User: The target is a ribosomal-protein-alanine N-acetyltransferase from unclassified Blastocatellia.

Target sequence: MPTLLRTSIEPLTPADINLCWALDQRCFADGEAYDHETFRYLLNNSQTLAYKLITPDGNMGGFVIGMIEPDGTGHVITLGVAPECRRRGYGKWLMRTIENGFAEHGVTVVRLEVRVDNRIAQNLYKKLNYSQVERLRAYYANGDDGFLMVKAINNLGAKRGR

Starting nanobody, numbered sequentially along the chain: QVQLVESGGGLVQAGGTLKLSCAASGSTYRFYKMAWYRQAPGKQRELVASIWGGGFINYADSVKGRFTISKDNAENTLYLRMNSLKPEDTAVYYCKASGSLDRGGKDYWGQGTQVTVSS

The two are predicted to dock like this:
């Protein structure tokens, strides 16, 4: 039964765990992919904001998961885009979606970490107006460094004011 | 630097009880997950129980109803209370702590404590 859908972004929920896990295996290297238990924790946590991108054929093409931290900042934990869905602006769309979600919850600062050798992700975040504010020495298990990147999102809340 | 030190192992008769402790020290005490693993001679290391932030708990099927994992956040200490012990529970028990959800984030392991269950 062919259903012609537009590409859309919807909430990612615990019902999506198996699909999200399967996509995650395709997005991240062995040893870095999350297991089912990790997705269960993330998607059942009350401070989590999570979204999925649905392609016109009804498949999940990407996801973004973040949390509101105790200090009130929005923390983007992971962004995954299926290999066949890359370079179509979907990563940017998912990031803007979670930023809007953070703004709706009163968050004014969003942060994330990225490997220093991940130039593709760094360039995406810079285009989204994230700024590198700190080098995180030996942040990853293999000893690699990361960058802490942050963005102020206070202008997104203007619509909620009226 | 994070260090995990297990204690409470020993020799116990089948049907007995032991309580394991894992004391965490160092500058990074806020772990999103802590867990107990065990490894019997000649076998692969296996998950026994895990506890996550917010109190989410998972148990291996082989220990459900017999073992209880808990964490004292004030003392930064992980516990495993093992009841109704069986010879099959004989293993070195390891504490694991996970400090970051980031891909490739650091995990920390203790050196292990021996549990021996005599028949």

Expert: All structures and binding effects here are model predictions, so experiments might show something different.

User: What happens with G54→T and R103→K in the nanobody?

Expert: G54, in CDR2, has no steady contact. R103, in CDR3, forms a salt bridge with target D24, packs against F28, E32 and Y34, and hydrogen-bonds to T78 and the E32 backbone. Predicted binding is weaker, so the starting sequence remains the working design. The mutant has no reliable placement. Lysine keeps the charge but may not replace arginine's flat, hydrogen-bonding tip, though either change could be responsible.

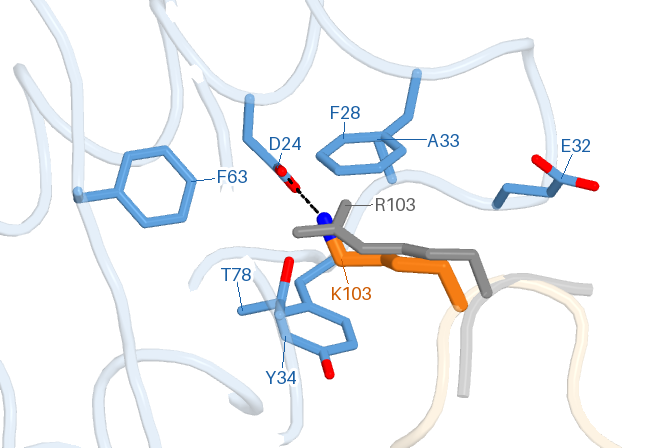
R103→K near target D24, F28, E32, Y34 and T78, with the old side chain gray, the new one orange and target residues blue. In every panel, a dashed line is a polar contact in that particular model; the text goes by what most predictions agree on, which may be fewer bonds.

User: What about S100→F with K106→L, both in CDR3?

Expert: S100 only grazes target Y139, while K106 lies against Y140 and A141 and hydrogen-bonds to the A138 backbone. Computed binding goes down, and the pair is dropped. The bound position is uncertain, but leucine cannot make lysine's side-chain hydrogen bond, and phenylalanine may crowd the loop.

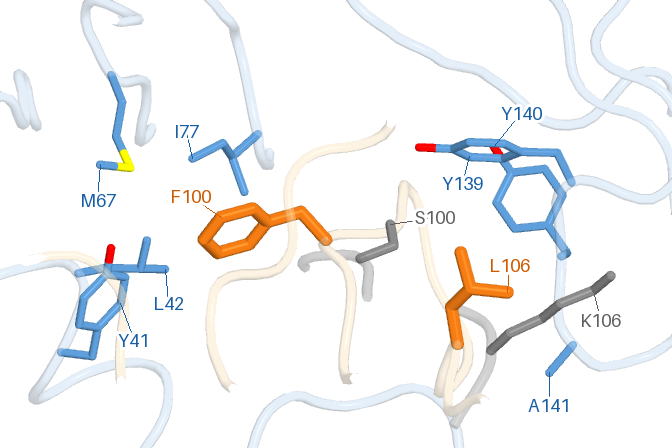
S100→F and K106→L, with target Y41, L42, Y139, Y140 and A141.

User: And K33→R, W52→R and R103→K together?

Expert: K33, in CDR1, pairs with target E37. W52, in CDR2, hydrogen-bonds to E37 and packs against it, T38 and Y41, while R103 reaches D24. This mutant is predicted to bind far worse and is set aside. No dependable structure emerges. R103→K recurs, making it a suspect, but two arginines might also compete around E37.

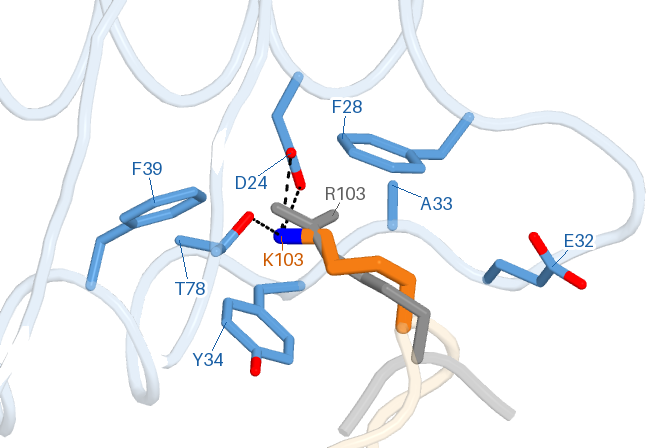
R103→K among target D24, F28, E32, Y34 and T78.

User: How do W52→R, G54→T and D102→T fare?

Expert: W52 rests on the target's E37–Y41 helix, and G54 holds nothing steadily. D102, in CDR3, packs against and hydrogen-bonds to target Y139, but lies near the like-charged E113. Predicted affinity rises, and this becomes the working design.

The nanobody shifts. R52 forms a salt bridge with target E37, T54 meets Y41, and T102 keeps the Y139 contacts while adding Y140. Binder R30 now pairs with target E113, although near the positive R111. Binder Y32 gains packing on E37, and binder N58 loses its bond there. Removing the acid beside E113 plausibly helps, but no change is isolated. W52→R and G54→T both appeared in weaker mutants, so their company matters.

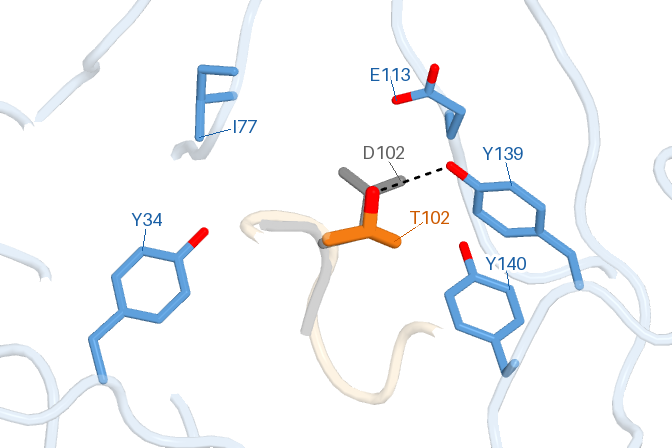
D102→T near target E113, Y139 and Y140.

User: What do Y29→N and L101→G do?

Expert: Y29, in CDR1, touches target M67. L101, in CDR3, nestles against target Y41, L42 and I77, with a backbone hydrogen bond to Y34. The pair is predicted to be very damaging and is not kept. The model cannot place it convincingly. Both changes remove nonpolar surface, and glycine may also loosen CDR3.

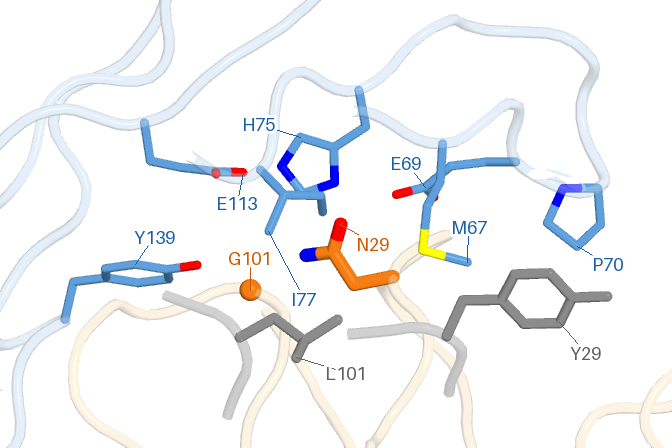
L101→G and Y29→N, overlaid on the earlier design's pose, with target M67, H75 and I77.

User: Suppose we take R30→N, R52→W and G53→I?

Expert: R30, in CDR1, pairs with target E113 and hydrogen-bonds to Y139, close to R111. R52 pairs with target E37, and G53 brushes Y41. Computed binding goes down, leaving the working design unchanged. In a shifted arrangement, W52 packs against target E37, T38 and Y41, but N30 and I53 find no steady partners, and binder Y32 loses its packing on E37 and T38. The restored aromatic contact apparently does not offset the lost salt bridges and packing.

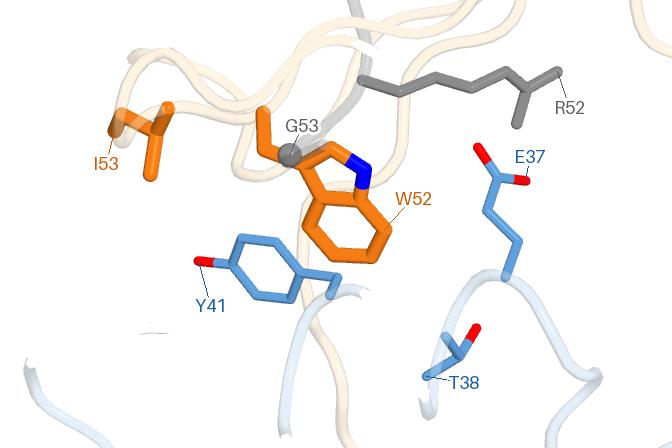
R52→W and G53→I beside target E37, T38 and Y41.

User: What is the prediction for F31→I, T102→I and R103→I?

Expert: F31, in CDR1, has no lasting contact. T102 touches target Y139 and Y140, and R103 bonds with D24, E32 and T78. Predicted affinity falls sharply, so none is carried forward. There is no trustworthy structure, but isoleucine can make none of R103's polar side-chain contacts, a likely contributor.

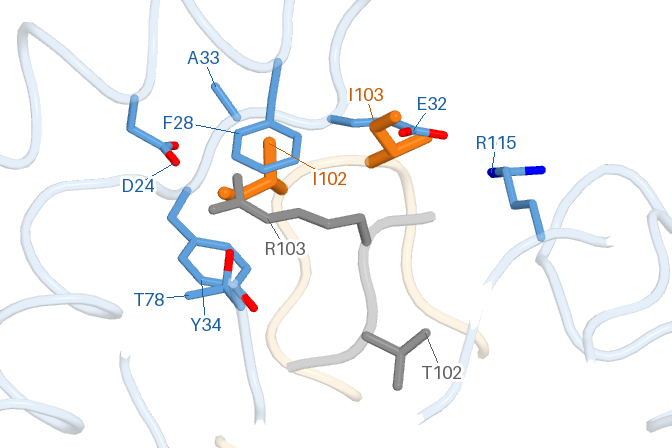
R103→I and T102→I, overlaid on the earlier design's pose, with target D24, F28, E32, Y34 and T78.

User: And Y32→G with G104→Y?

Expert: Binder Y32, in CDR1, hydrogen-bonds to target D35 and lies along E37, T38 and Y41. G104, in CDR3, bonds backbone to backbone with target A141. Predicted binding is much weaker, and the working design stands. The placement is unresolved. Glycine strips a side chain from the helix contact, while tyrosine may be too bulky where the backbones meet.

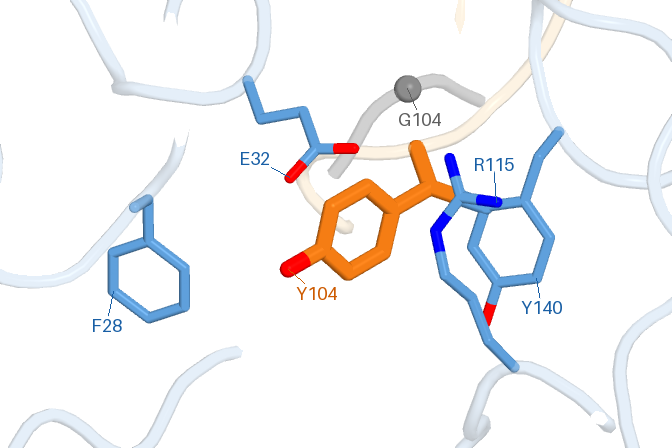
G104→Y with target F28, E32, R115 and Y140.

User: How about T28→I and Y32→R, both in CDR1?

Expert: Binder T28 makes no steady contact, and Y32 touches target D35, E37, T38 and Y41. The pair is predicted to be advantageous and enters the working design. R32 forms a salt bridge with target E37, hydrogen-bonds to T38, and still packs against T38 and Y41. A long, positive side chain suits this acidic helix surface. Since I28 also lacks a steady contact, R32 is the likelier contributor, though neither is tested alone.

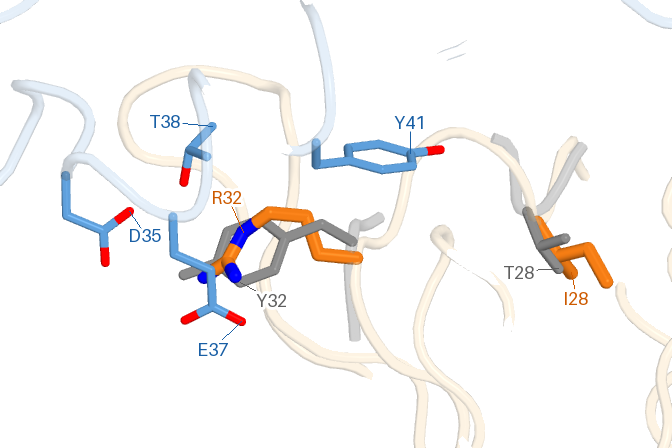
Y32→R and T28→I with target D35, E37, T38 and Y41.

User: What follows from R32→N and R103→W?

Expert: Binder R32 pairs with target E37, and R103 with target D24. The mutant is predicted to bind much worse and is discarded. Its position cannot be pinned down. Both salt bridges are forfeited, and tryptophan's rigid ring may fit poorly where arginine reaches between target F28 and Y34.

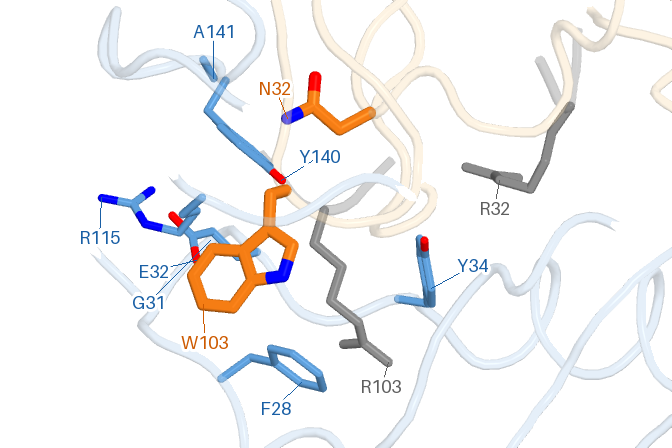
R103→W and R32→N with target F28, E32, Y34 and R115.

User: And R52→P with R103→A?

Expert: These arginines form salt bridges with target E37 and D24, respectively. Computed binding goes down steeply, so both stay. No credible complex is modelled. Alanine probably leaves R103's pocket empty, and proline removes a charge while possibly distorting CDR2.

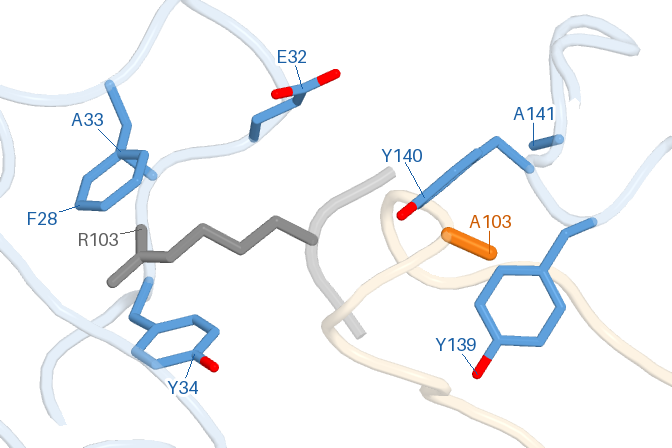
R103→A, overlaid on the earlier design's pose, with target F28, E32, A33 and Y34.

User: What about T54→P and L101→Q?

Expert: Both touch target Y41, and L101 also contacts L42, I77 and Y34. Predicted affinity falls a long way, and the pair is rejected. Without a reliable structure the cause is uncertain, but polar glutamine seems a poor match for that greasy patch, and proline restricts the CDR2 backbone.

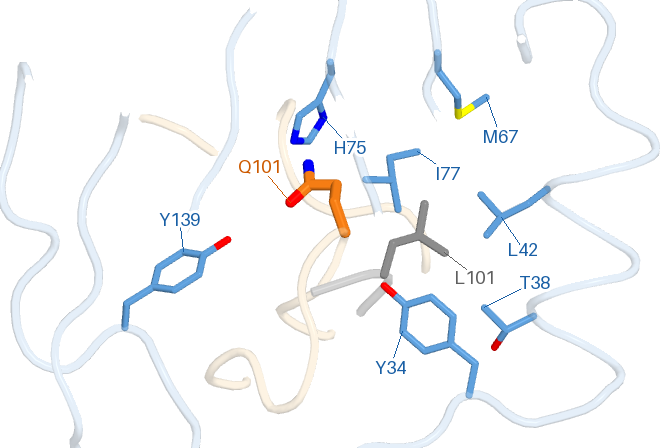
L101→Q near target Y34, L42, M67 and I77.

User: How do R32→T and T102→V turn out?

Expert: Binder R32 contacts target E37, T38 and Y41. T102 packs against target Y139 and Y140, hydrogen-bonding to the former. Predicted binding is stronger, making this the working design. T32 touches only target T38, V102 keeps the tyrosine packing without the hydrogen bond, and binder R52 gains packing on E37. Valine is threonine-shaped but nonpolar, which may suit the rings. Still, with polar bonds lost, the contacts do not clearly explain the gain.

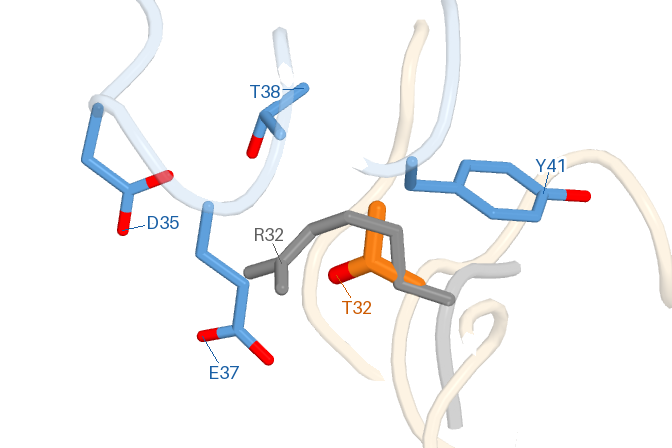
R32→T beside target D35, E37, T38 and Y41.

User: What happens with R103→K and K106→P?

Expert: R103 contacts target D24, F28, E32, Y34 and T78, while K106 lies on Y140 and A141 and bonds to the A138 backbone. The pair is predicted to be damaging and is left out. K103 keeps all of those partners except E32, and P106 keeps the packing but loses the A138 bond. Binder T54 also leaves target Y41, and binder V102 leaves Y140. Charge alone seems insufficient at 103, though proline may share the blame.

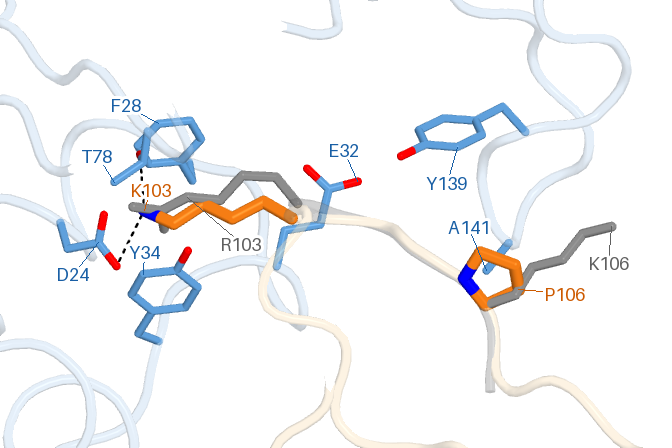
R103→K and K106→P with target D24, F28, E32, Y34, T78 and A141.

User: And R30→K, V102→L and K106→M?

Expert: R30 now pairs with target E69 and rests against H75, still near R111. V102 and K106 line the target's A138–A141 loop. This mutant is predicted to bind far worse, so the working design holds. Its placement is doubtful. Methionine lacks the amine for bonding to target A138, leucine may be too large, and lysine has less reach than arginine.

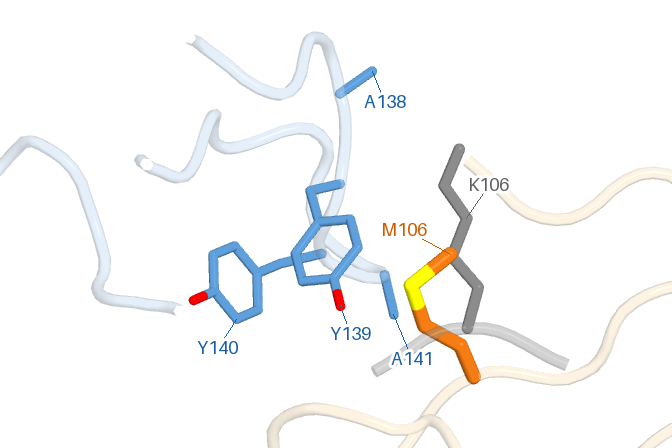
K106→M, overlaid on the earlier design's pose, with target A138, Y139, Y140 and A141.

User: What do L101→A and G104→S do?

Expert: L101 packs against target Y41, L42 and I77. Its backbone bonds to target Y34, and that of G104 to A141. Computed binding goes down greatly, and neither change is retained. Both backbone bonds survive and S104 touches target Y139, but A101 packs only against L42. Binder V102 loses target Y139 and Y140, and binder T54 loses Y41. Backbone bonds apparently cannot compensate for so much lost packing.

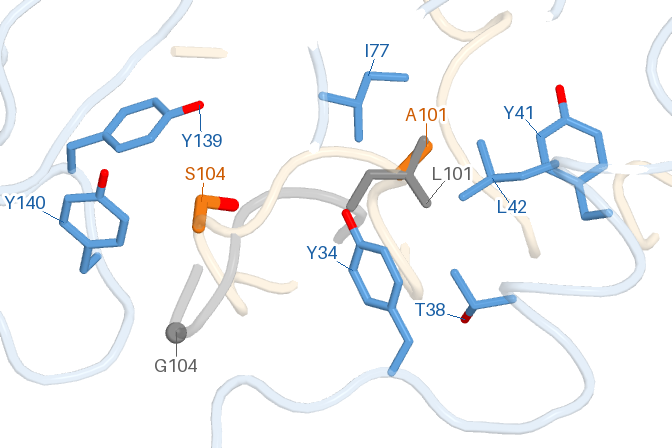
L101→A and G104→S with target Y34, Y41, L42, I77, Y139 and Y140.

User: How about R103→L with G105→M?

Expert: R103 sits in the pocket by target D24, and neighbouring G105 skims target Y140 and A141. Predicted binding is far weaker, so the pair is dropped. No convincing arrangement is found. Leucine gives up the salt bridge and side-chain hydrogen bonds, and methionine may crowd the CDR3 turn.

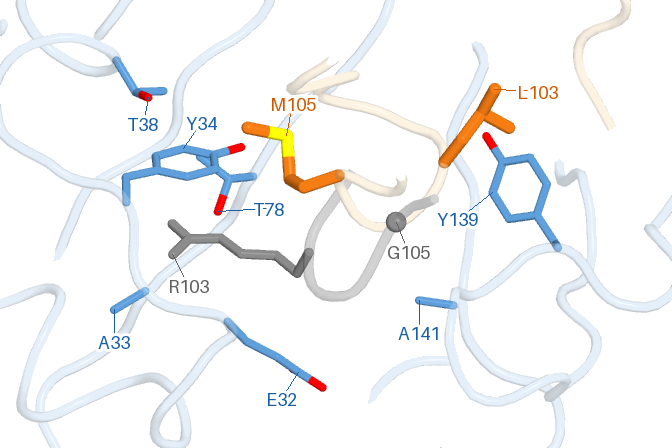
R103→L and G105→M, overlaid on the earlier design's pose, with target E32, Y34, T78, Y139 and A141.

User: Which design comes out best overall?

Expert: The one carrying T28→I, Y32→T, W52→R, G54→T and D102→V. It is predicted to bind far better than the start, with moderate confidence in the modelled interface.

Final sequence: QVQLVESGGGLVQAGGTLKLSCAASGSIYRFTKMAWYRQAPGKQRELVASIRGTGFINYADSVKGRFTISKDNAENTLYLRMNSLKPEDTAVYYCKASGSLVRGGKDYWGQGTQVTVSS

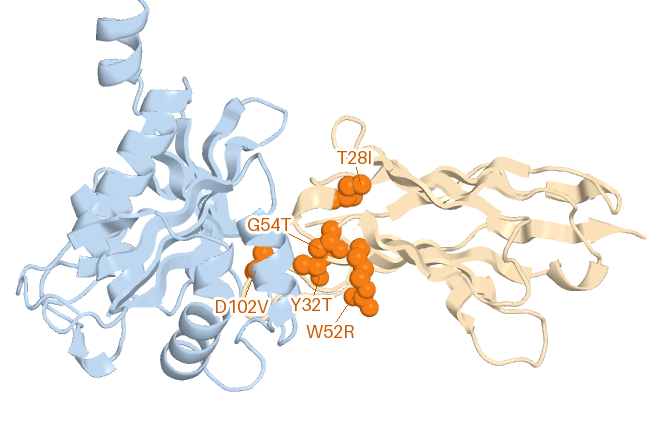
The whole final complex, with the target pale blue, the binder pale orange and side chains that differ from the start as orange spheres.

User: What does this target want from a binder?

Expert: The predictions favor a largely preserved CDR3, although every change comes with others, so individual preferences are inferred. They favor arginine at binder 103, bonding with target D24, E32 and T78 and packing against F28 and Y34. Every mutant replacing it has weaker predicted binding, even with lysine. They also favor leucine at 101 for the target's Y41, L42 and I77 patch, and a compact, uncharged residue such as valine at 102 against Y139 and Y140. Glycine at 104 and lysine at 106 suit the backbone of the target's A138–A141 loop.

Outside CDR3, the favored design meets the target's helix with R52 at E37, T32 at T38 and T54 at Y41, although binder position 32 also accommodates tyrosine and arginine. Binder Y29 and R30 engage the target surface around M67, E69 and H75.

The predictions argue against replacing R103, making 101 small or polar, placing an acid at 102 near target E113, adding bulk at 104 or 105, and putting proline into the contacting loops.